Side-chain replacements in an antibody Fv designed against a DUF6504 domain-containing protein

The target was a DUF6504 domain-containing protein from unclassified Bacillota, possibly a single domain of it, with the sequence: MSKRIGAHVRVIEAQSGAPAQFYWSNRWNRVAGIVDSWRESGEWWDGEEEKSYYLVSLASGGCYELCREAPGQWVLSRVLD

The starting design was an antibody Fv with these VH and VL sequences: VH: DVQLQESGPSLVKPSQTLSLTCSVTGDSIEDDPWSWIRKFPGNRLEYMGYVLSSEYLYYNPSLKSRISITRDTSKNQYYLDLNSVTTEDTATYYCANDPLDYWGQGTLVTVSA VL: DIVLTQSPATLSVTPGNSVSLSCRASQSVSNGLHWYQQKSHESPRLLIKAYNERASGIPSRFSGSGSGTDFTLSINSVETEDFGMYFCQQSFTSPLTFGGGTKLEIK

Modelled complex:
């Protein structure tokens, strides 16, 4: 089961730009693995830039879809499990 | 029950390095980012950066080449080094967790010849 | 950097009356706007996180509202212990930035 969230979250980025940790549920959550990643074009008529998506897993279980919408601006788009 | 305490010199001469220590009790610093903030005369607050590890850290671009934040998990301490200070670096320096809900008491550092 | 502009700079109030403090962001910060109180010789204390959520232990007379670029901290029936400085802070994008503060003082 997945839940759409759409909330802004703070993310600690690795040098590659991939998420290493994100702040959610009143704690920092360490990324154990990157399950998938992809990019999507933003809405050009609104001036939106390309968005980067990461499907990440935690050691505690569960998968999270994180989206970098702009430099330093992250959204938790979905929670799986 | 988390407590943070800043320590270090209260007076630093221009061009020297300002070095501060934050001692944390009641929680381990190992798994979370820990921050430094300063408050200038006139009540302006500036977020300086955080440290999680040597690979995962953030420095405010306004300080980029002058700032270093490091940690020692065996002592449960983290540190601020600010190089080449000027009188404009006179401020009260705070350590805090991220997302800034626990703060130390603050330490005033005056930069003066 | 996102600039947060707080108004008024000073607000004088008689205890028992209610006040509203304003924070305006130079661009949208979504719900990533937080409020702090700082009394003389004390560290900042988190009052409101995520624009409208009271932090643990904060009295219900404090409330936050707003959206995007315009945010308000409301204090119903101000008490004598409420006088001091109030700062807003955004966590939407790096660097994290603070407003210039509003001083709440006795009238």
């Amino acid at each position: 089961m997945s839940k759409r969230i759409g909330a802004h979250v703070r993310v600690i980025e690795a040098q590659s730009g991939a998420p290493a940790q994100f702040y959610w549920s009143n704690r920092w959550n360490r990324v154990a693995g990157i399950v998938d990643s992809w990019r999507e074009s933003g809405e050009w008529w609104d001036g939106e830039e390309e968005k980067s998506y990461y499907l990440v897993s935690l050691a505690s279980g569960g998968c999270y879809e994180l989206c970098r919408e702009a430099p330093g601006q992250w959204v938790l788009s979905r929670v799986l499990d | 029950d988390v407590q943070l305490q800043e320590s270090g010199p209260s007076l630093v001469k221009p061009s020297q390095t300002l070095s501060l220590t934050c001692s944390v009790t009641g929680d381990s610093i190992e798994d979370d980012p820990w921050s430094w903030i300063r408050k200038f005369p006139g009540n302006r607050l500036e977020y300086m950066g955080y440290v999680l590890s040597s690979e995962y850290l953030y420095y405010n671009p306004s300080l980029k080449s002058r700032i270093s934040i490091t940690r020692d998990t065996s002592k449960n301490q983290y540190y601020l080094d600010l190089n080449s200070v000027t009188t404009e670096d006179t401020a009260t320096y705070y350590c805090a967790n991220d997302p800034l809900d626990y703060w130390g008491q603050g330490t005033l550092v005056t930069v003066s010849a | 950097d996102i600039v947060l502009t707080q108004s008024p700079a000073t607000l004088s109030v008689t205890p028992g009356n209610s006040v509203s403090l304003s924070c305006r962001a130079s661009q949208s910060v979504s719900n990533g706007l937080h409020w702090y109180q700082q009394k003389s010789h004390e560290s900042p204390r988190l009052l409101i996180k995520a624009y409208n959520e009271r932090a643990s232990g904060i009295p219900s007379r404090f409330s936050g509202s707003g959206s995007g670029t315009d945010f308000t901290l409301s204090i119903n029936s101000v008490e004598t212990e409420d006088f001091g400085m109030y700062f807003c802070q955004q966590s939407f994008t790096s660097p994290l930035t603070f407003g210039g503060g509003t001083k709440l003082e006795i009238k």

The site lay mainly on the target's strands, which contributed His8, Ile12, Glu13, Ala14, Ala20, Gln21, Tyr23, Trp28, Arg30 and Gln73, with Arg10, Asn26, Pro71 and Gly72 in loops. Binder residues are marked VH or VL and numbered sequentially along each chain, and unmarked residues belong to the target. All structures and effects on binding were computed predictions, plausible perhaps, but never measured. Each step was made on, and compared with, the best design so far, called the reference.

The first step, VL L96R, replaced a CDR-L3 leucine that packed against Arg10. The variant was predicted to bind far worse than the starting design. It had no reliable pose from which to read contacts, but a positive charge placed beside the target's arginine would probably be repelled.

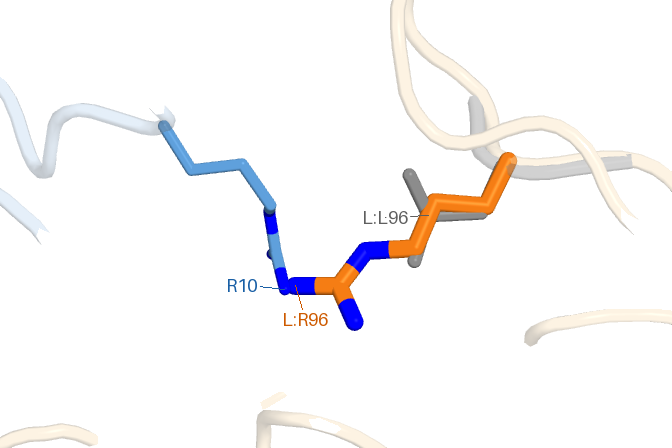
VL L96R is overlaid on the reference pose beside Arg10, with the old side chain in gray, the new one in orange and the target in blue. These views use one predicted model apiece and draw its polar contacts as dashes; the description keeps to bonds found in a majority of the models.

In CDR-H1, VH P33L exchanged a proline that rested on both Ile12 and Trp28. Predicted binding was much worse, and the complex could not be modelled with confidence. Leucine is also hydrophobic, but it reaches farther and does not restrain the backbone, so the compact ring may have mattered for both fit and loop shape.

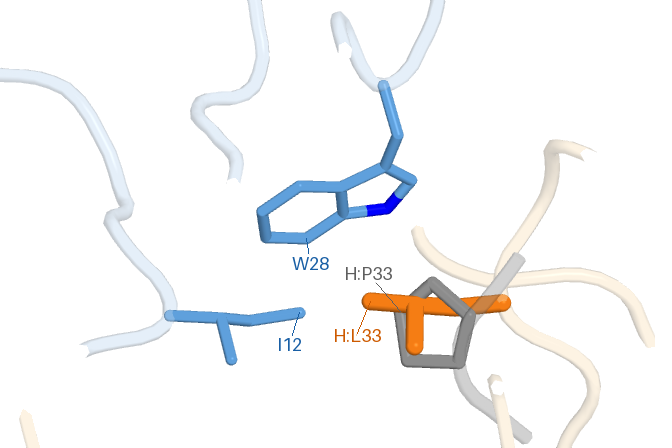
VH P33L is shown with the target's Ile12 and Trp28.

VL N31H altered a CDR-L1 asparagine that only grazed His8. This design was predicted to bind worse. Its placement on the target was uncertain, and so marginal an original contact offered little explanation for the loss.

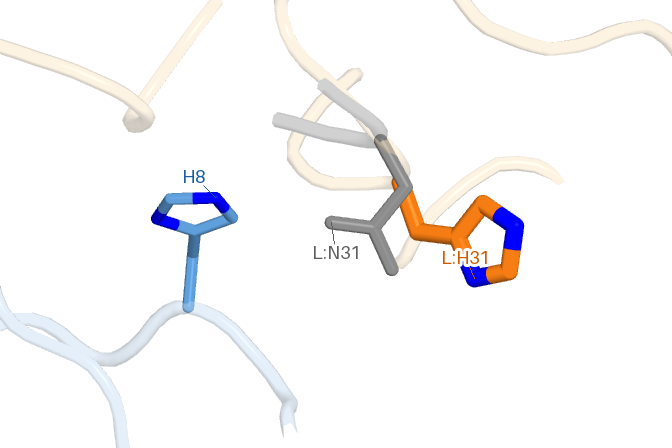
VL N31H is shown near the target's His8.

The next replacement was VH D98Y, in CDR-H3. The aspartate formed a salt bridge with Arg10 and lay against Trp28, to which it also made a backbone hydrogen bond. With tyrosine, the Fv was predicted to bind far worse, and no dependable pose emerged. The lost charge may have contributed, as may the difficulty of fitting a large ring where a short side chain had sat close to Trp28.

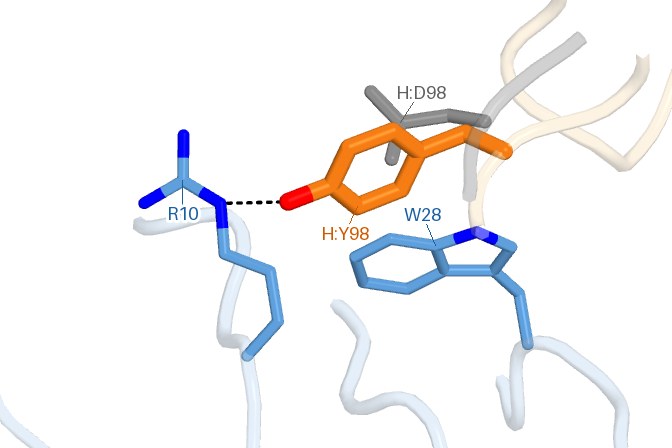
VH D98Y is shown with the target's Arg10 and Trp28.

VH Y56R and VL L96K were then made together. VH Tyr56, in CDR-H2, covered Ile12, Glu13, Ala14 and Ala20, while VL Leu96 lay against Arg10. The pair was predicted to bind much worse and gave no trustworthy arrangement of the chains. Neither replacement could be blamed alone, although both were chemically suspect: one removed an aromatic ring from a largely nonpolar patch, and the other again brought positive charge toward Arg10.

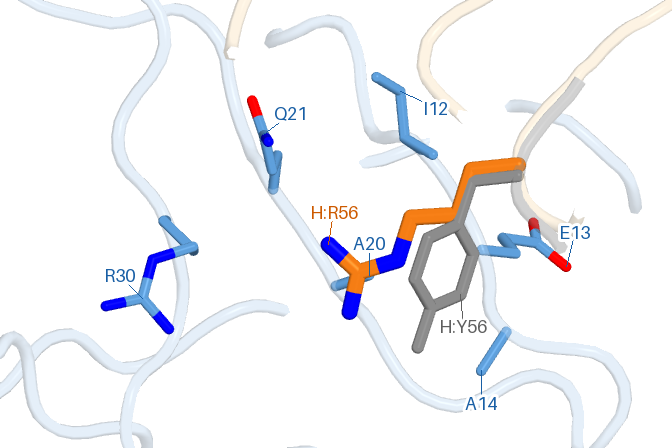
VH Y56R is overlaid on the reference pose with the target's Ile12, Glu13, Ala14, Ala20, Gln21 and Arg30.

VH Y50D replaced another CDR-H2 tyrosine, one that packed against Ile12. The result was predicted to bind far worse, and its pose remained unresolved. A short, charged aspartate would probably leave the isoleucine uncovered and be costly to bury next to it.

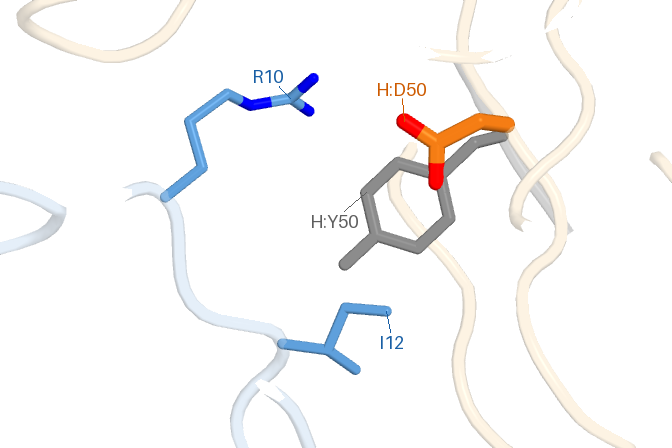
VH Y50D is overlaid on the reference pose with the target's Arg10 and Ile12.

The following step combined VH P99L with VL S94E. The CDR-H3 proline sat against Tyr23, and the CDR-L3 serine just brushed Gly72. Binding was predicted to be much worse, with no credible pose. Losing the proline might have reshaped CDR-H3, or the glutamate might have been poorly accommodated, but the two effects could not be separated.

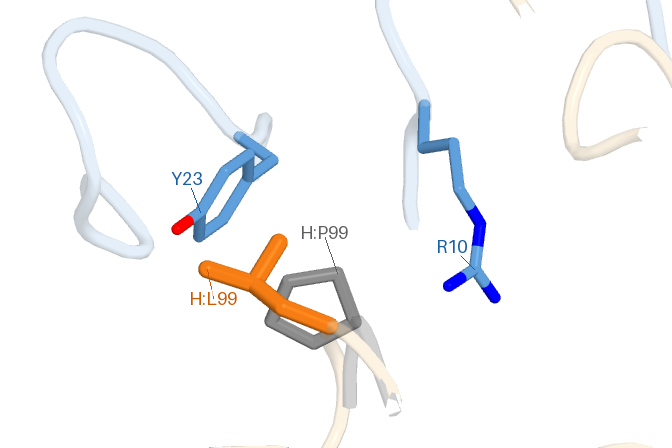
VH P99L is overlaid on the reference pose with the target's Arg10 and Tyr23.

VL S94Y changed the same serine, with its faint contact to Gly72, on its own. This variant was predicted to bind better and replaced the starting design as the reference. The tyrosine packed against Arg10 and formed a hydrogen bond with it. A longer, uncharged polar side chain seemed to suit a position where serine had contributed little.

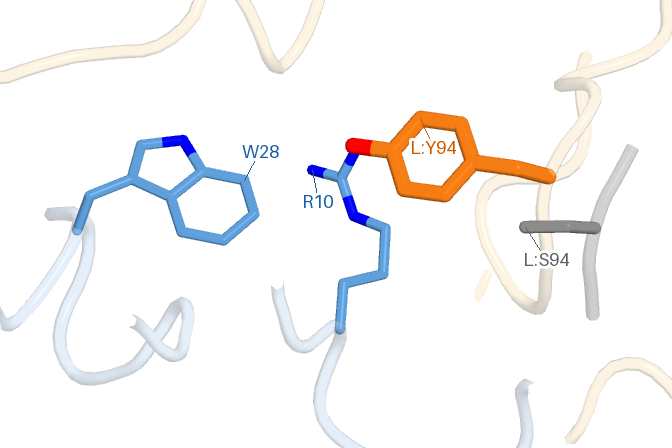
VL S94Y is shown with the target's Arg10 and Trp28.

Nearby in CDR-L3, VL S91A removed the hydroxyl from a serine that lay against Arg10. The variant was predicted to bind about as well as the reference and was not retained. The alanine made a backbone hydrogen bond to Arg10, an interaction that needs no particular side chain, which suggested that the hydroxyl was dispensable.

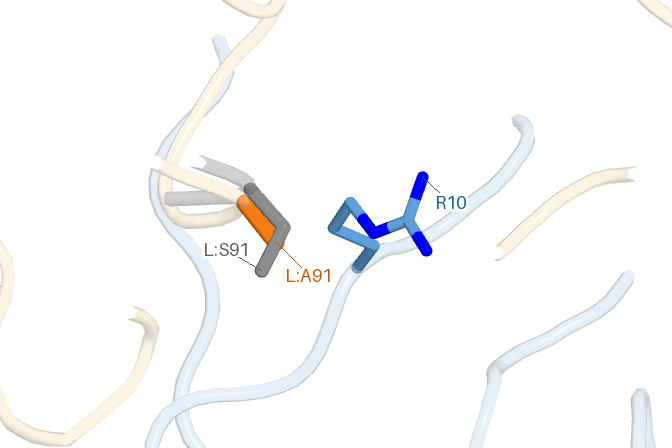
VL S91A is shown with the target's Arg10.

VH L52M exchanged a CDR-H2 leucine in contact with Ile12 and Gln21. Methionine was predicted to bind worse. It kept the same partners, but VH Tyr56 lost its packing against Glu13. The branched leucine may have held this part of the loop in place better than a longer, more flexible chain could.

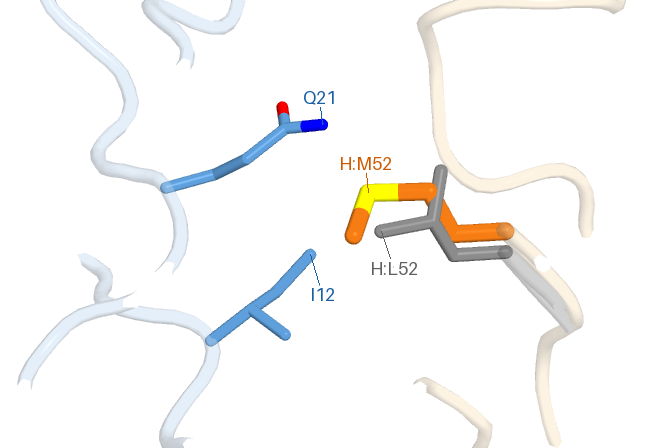
VH L52M is shown with the target's Ile12 and Gln21.

In CDR-L1, VL S30D replaced a serine at the very edge of contact with His8. Predicted binding was essentially unchanged, so the serine stayed. The aspartate did pack against His8 and hydrogen-bond to it, but the cost of stripping water from a carboxylate may have cancelled the benefit.

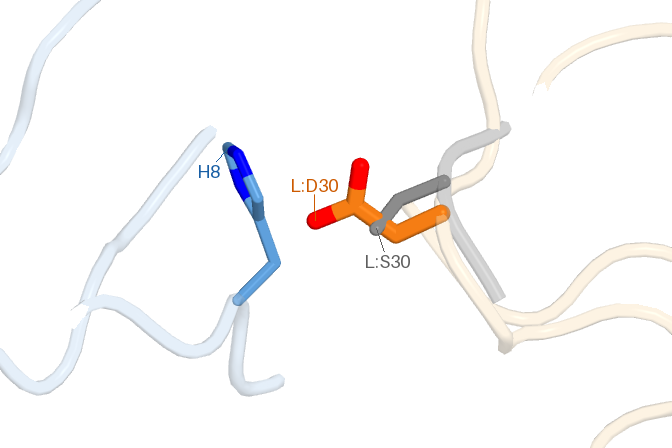
VL S30D is shown with the target's His8.

VL G32L and VL S91W next enlarged two small residues at once. The CDR-L1 glycine had no consistent contact with the target, and the serine packed against Arg10. Together they were predicted to bind better, and the variant became the reference, carrying VL Tyr94 with it. VL Leu32 now lay against His8, while VL Trp91 reached Arg10, Tyr23 and Trp28. Hydrogen bonds were gained from VL Ser30 to His8, from the framework residue VL Lys49 to Asn26, and from the backbone of VL Phe92 to Arg10. The larger side chains probably filled unused space, though neither was tested alone. VH Asp98 meanwhile lost its salt bridge to Arg10, which suggested that charge alone had not explained the earlier result with VH D98Y.

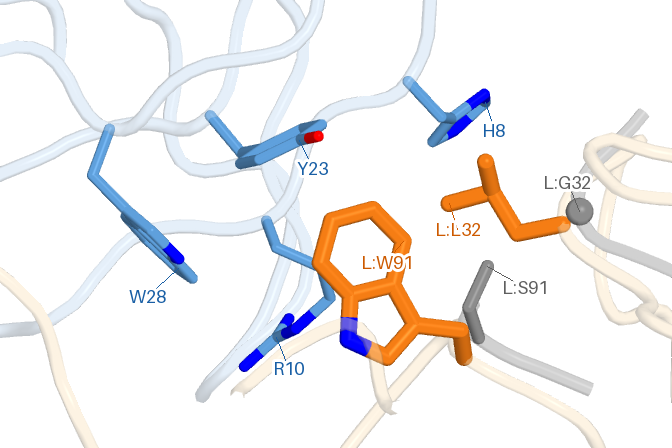
VL S91W and VL G32L are shown with the target's His8, Arg10, Tyr23 and Trp28.

VH Y50L returned to the tyrosine beside Ile12, this time with a nonpolar replacement. It was predicted to bind worse than the reference. The leucine made no lasting contact with the target, and VH Asp32 no longer packed against Trp28. Taken with the aspartate result, this implied that the position needed the reach of the aromatic ring and that hydrophobicity alone was insufficient.

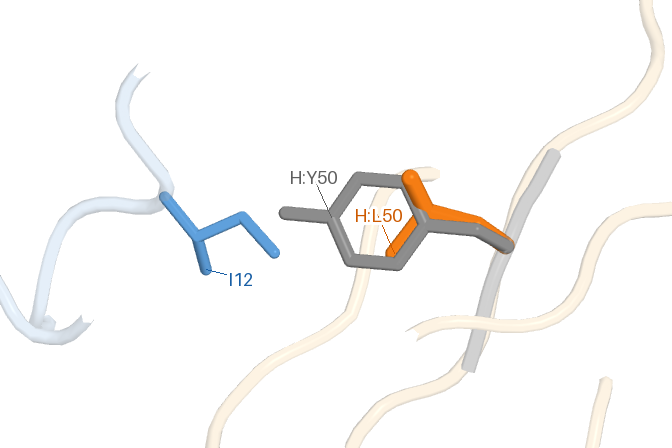
VH Y50L is shown with the target's Ile12.

VL F92S removed a CDR-L3 ring that packed against His8 and Gln73, at a residue whose backbone hydrogen-bonded to Arg10. The prediction was again for worse binding. Serine only skimmed Arg10 and Gly72, and the neighbouring VL Trp91 lost contact with Trp28. The phenylalanine had probably both covered target surface and helped to position the loop.

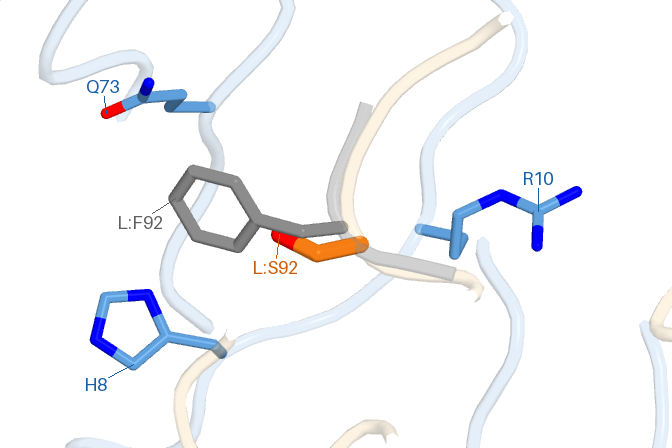
VL F92S is shown with the target's His8, Arg10 and Gln73.

VL Y94Q replaced the tyrosine introduced earlier, which in the current reference still packed against Arg10. The glutamine variant was predicted to bind better and became the reference. The contacts did not explain this, since glutamine scarcely met Arg10 and the backbone hydrogen bond from VL Phe92 to Arg10 disappeared. Possibly a slimmer neutral side chain fitted more easily once VL Trp91 also lay against the arginine.

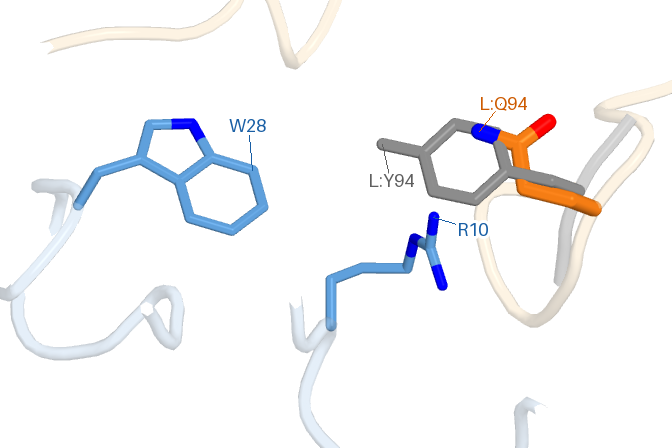
VL Y94Q is shown with the target's Arg10 and Trp28.

This last variant was the best overall, differing from the start by VL G32L, VL S91W and VL S94Q. It was predicted to bind far better than the starting design, with moderate confidence in the modelled interface. Its sequences were: VH: DVQLQESGPSLVKPSQTLSLTCSVTGDSIEDDPWSWIRKFPGNRLEYMGYVLSSEYLYYNPSLKSRISITRDTSKNQYYLDLNSVTTEDTATYYCANDPLDYWGQGTLVTVSA VL: DIVLTQSPATLSVTPGNSVSLSCRASQSVSNLLHWYQQKSHESPRLLIKAYNERASGIPSRFSGSGSGTDFTLSINSVETEDFGMYFCQQWFTQPLTFGGGTKLEIK

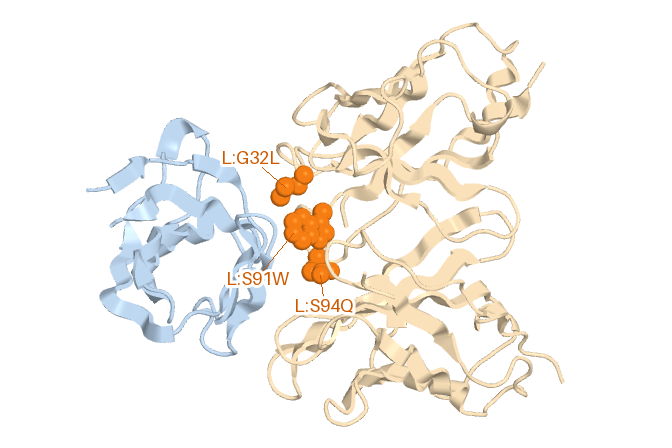
The final complex is shown with the target in pale blue, the binder in pale orange and the side chains that differ from the start as orange spheres.

Taken together, the predictions favored keeping the original VH surface. Around Ile12, that meant aromatic rings at VH Tyr50 and VH Tyr56, the latter tested only in a pair, and a branched side chain at VH Leu52. Against Trp28 it meant the compact VH Pro33 and VH Asp98, with VH Pro99, also tested only in a pair, against Tyr23. In the final model VH Asp31 added a salt bridge to Arg30 and a backbone hydrogen bond to Gln21, although this position was never varied.

On VL, the predictions favored large, uncharged side chains around His8 and Arg10: VL Leu32 and VL Trp91 as a pair, with the tryptophan spanning Arg10 and Tyr23, and VL Phe92 over His8 and Gln73. VL position 94 did best with a neutral polar residue longer than serine, and VL Leu96 and VL Asn31 were best left in place. The changes to avoid were positive charge beside Arg10, smaller or charged substitutes for the interface aromatics at VH positions 50 and 56 and VL position 92, and added bulk against Trp28 at VH positions 33 and 98. A new hydrogen bond did not by itself ensure better predicted binding.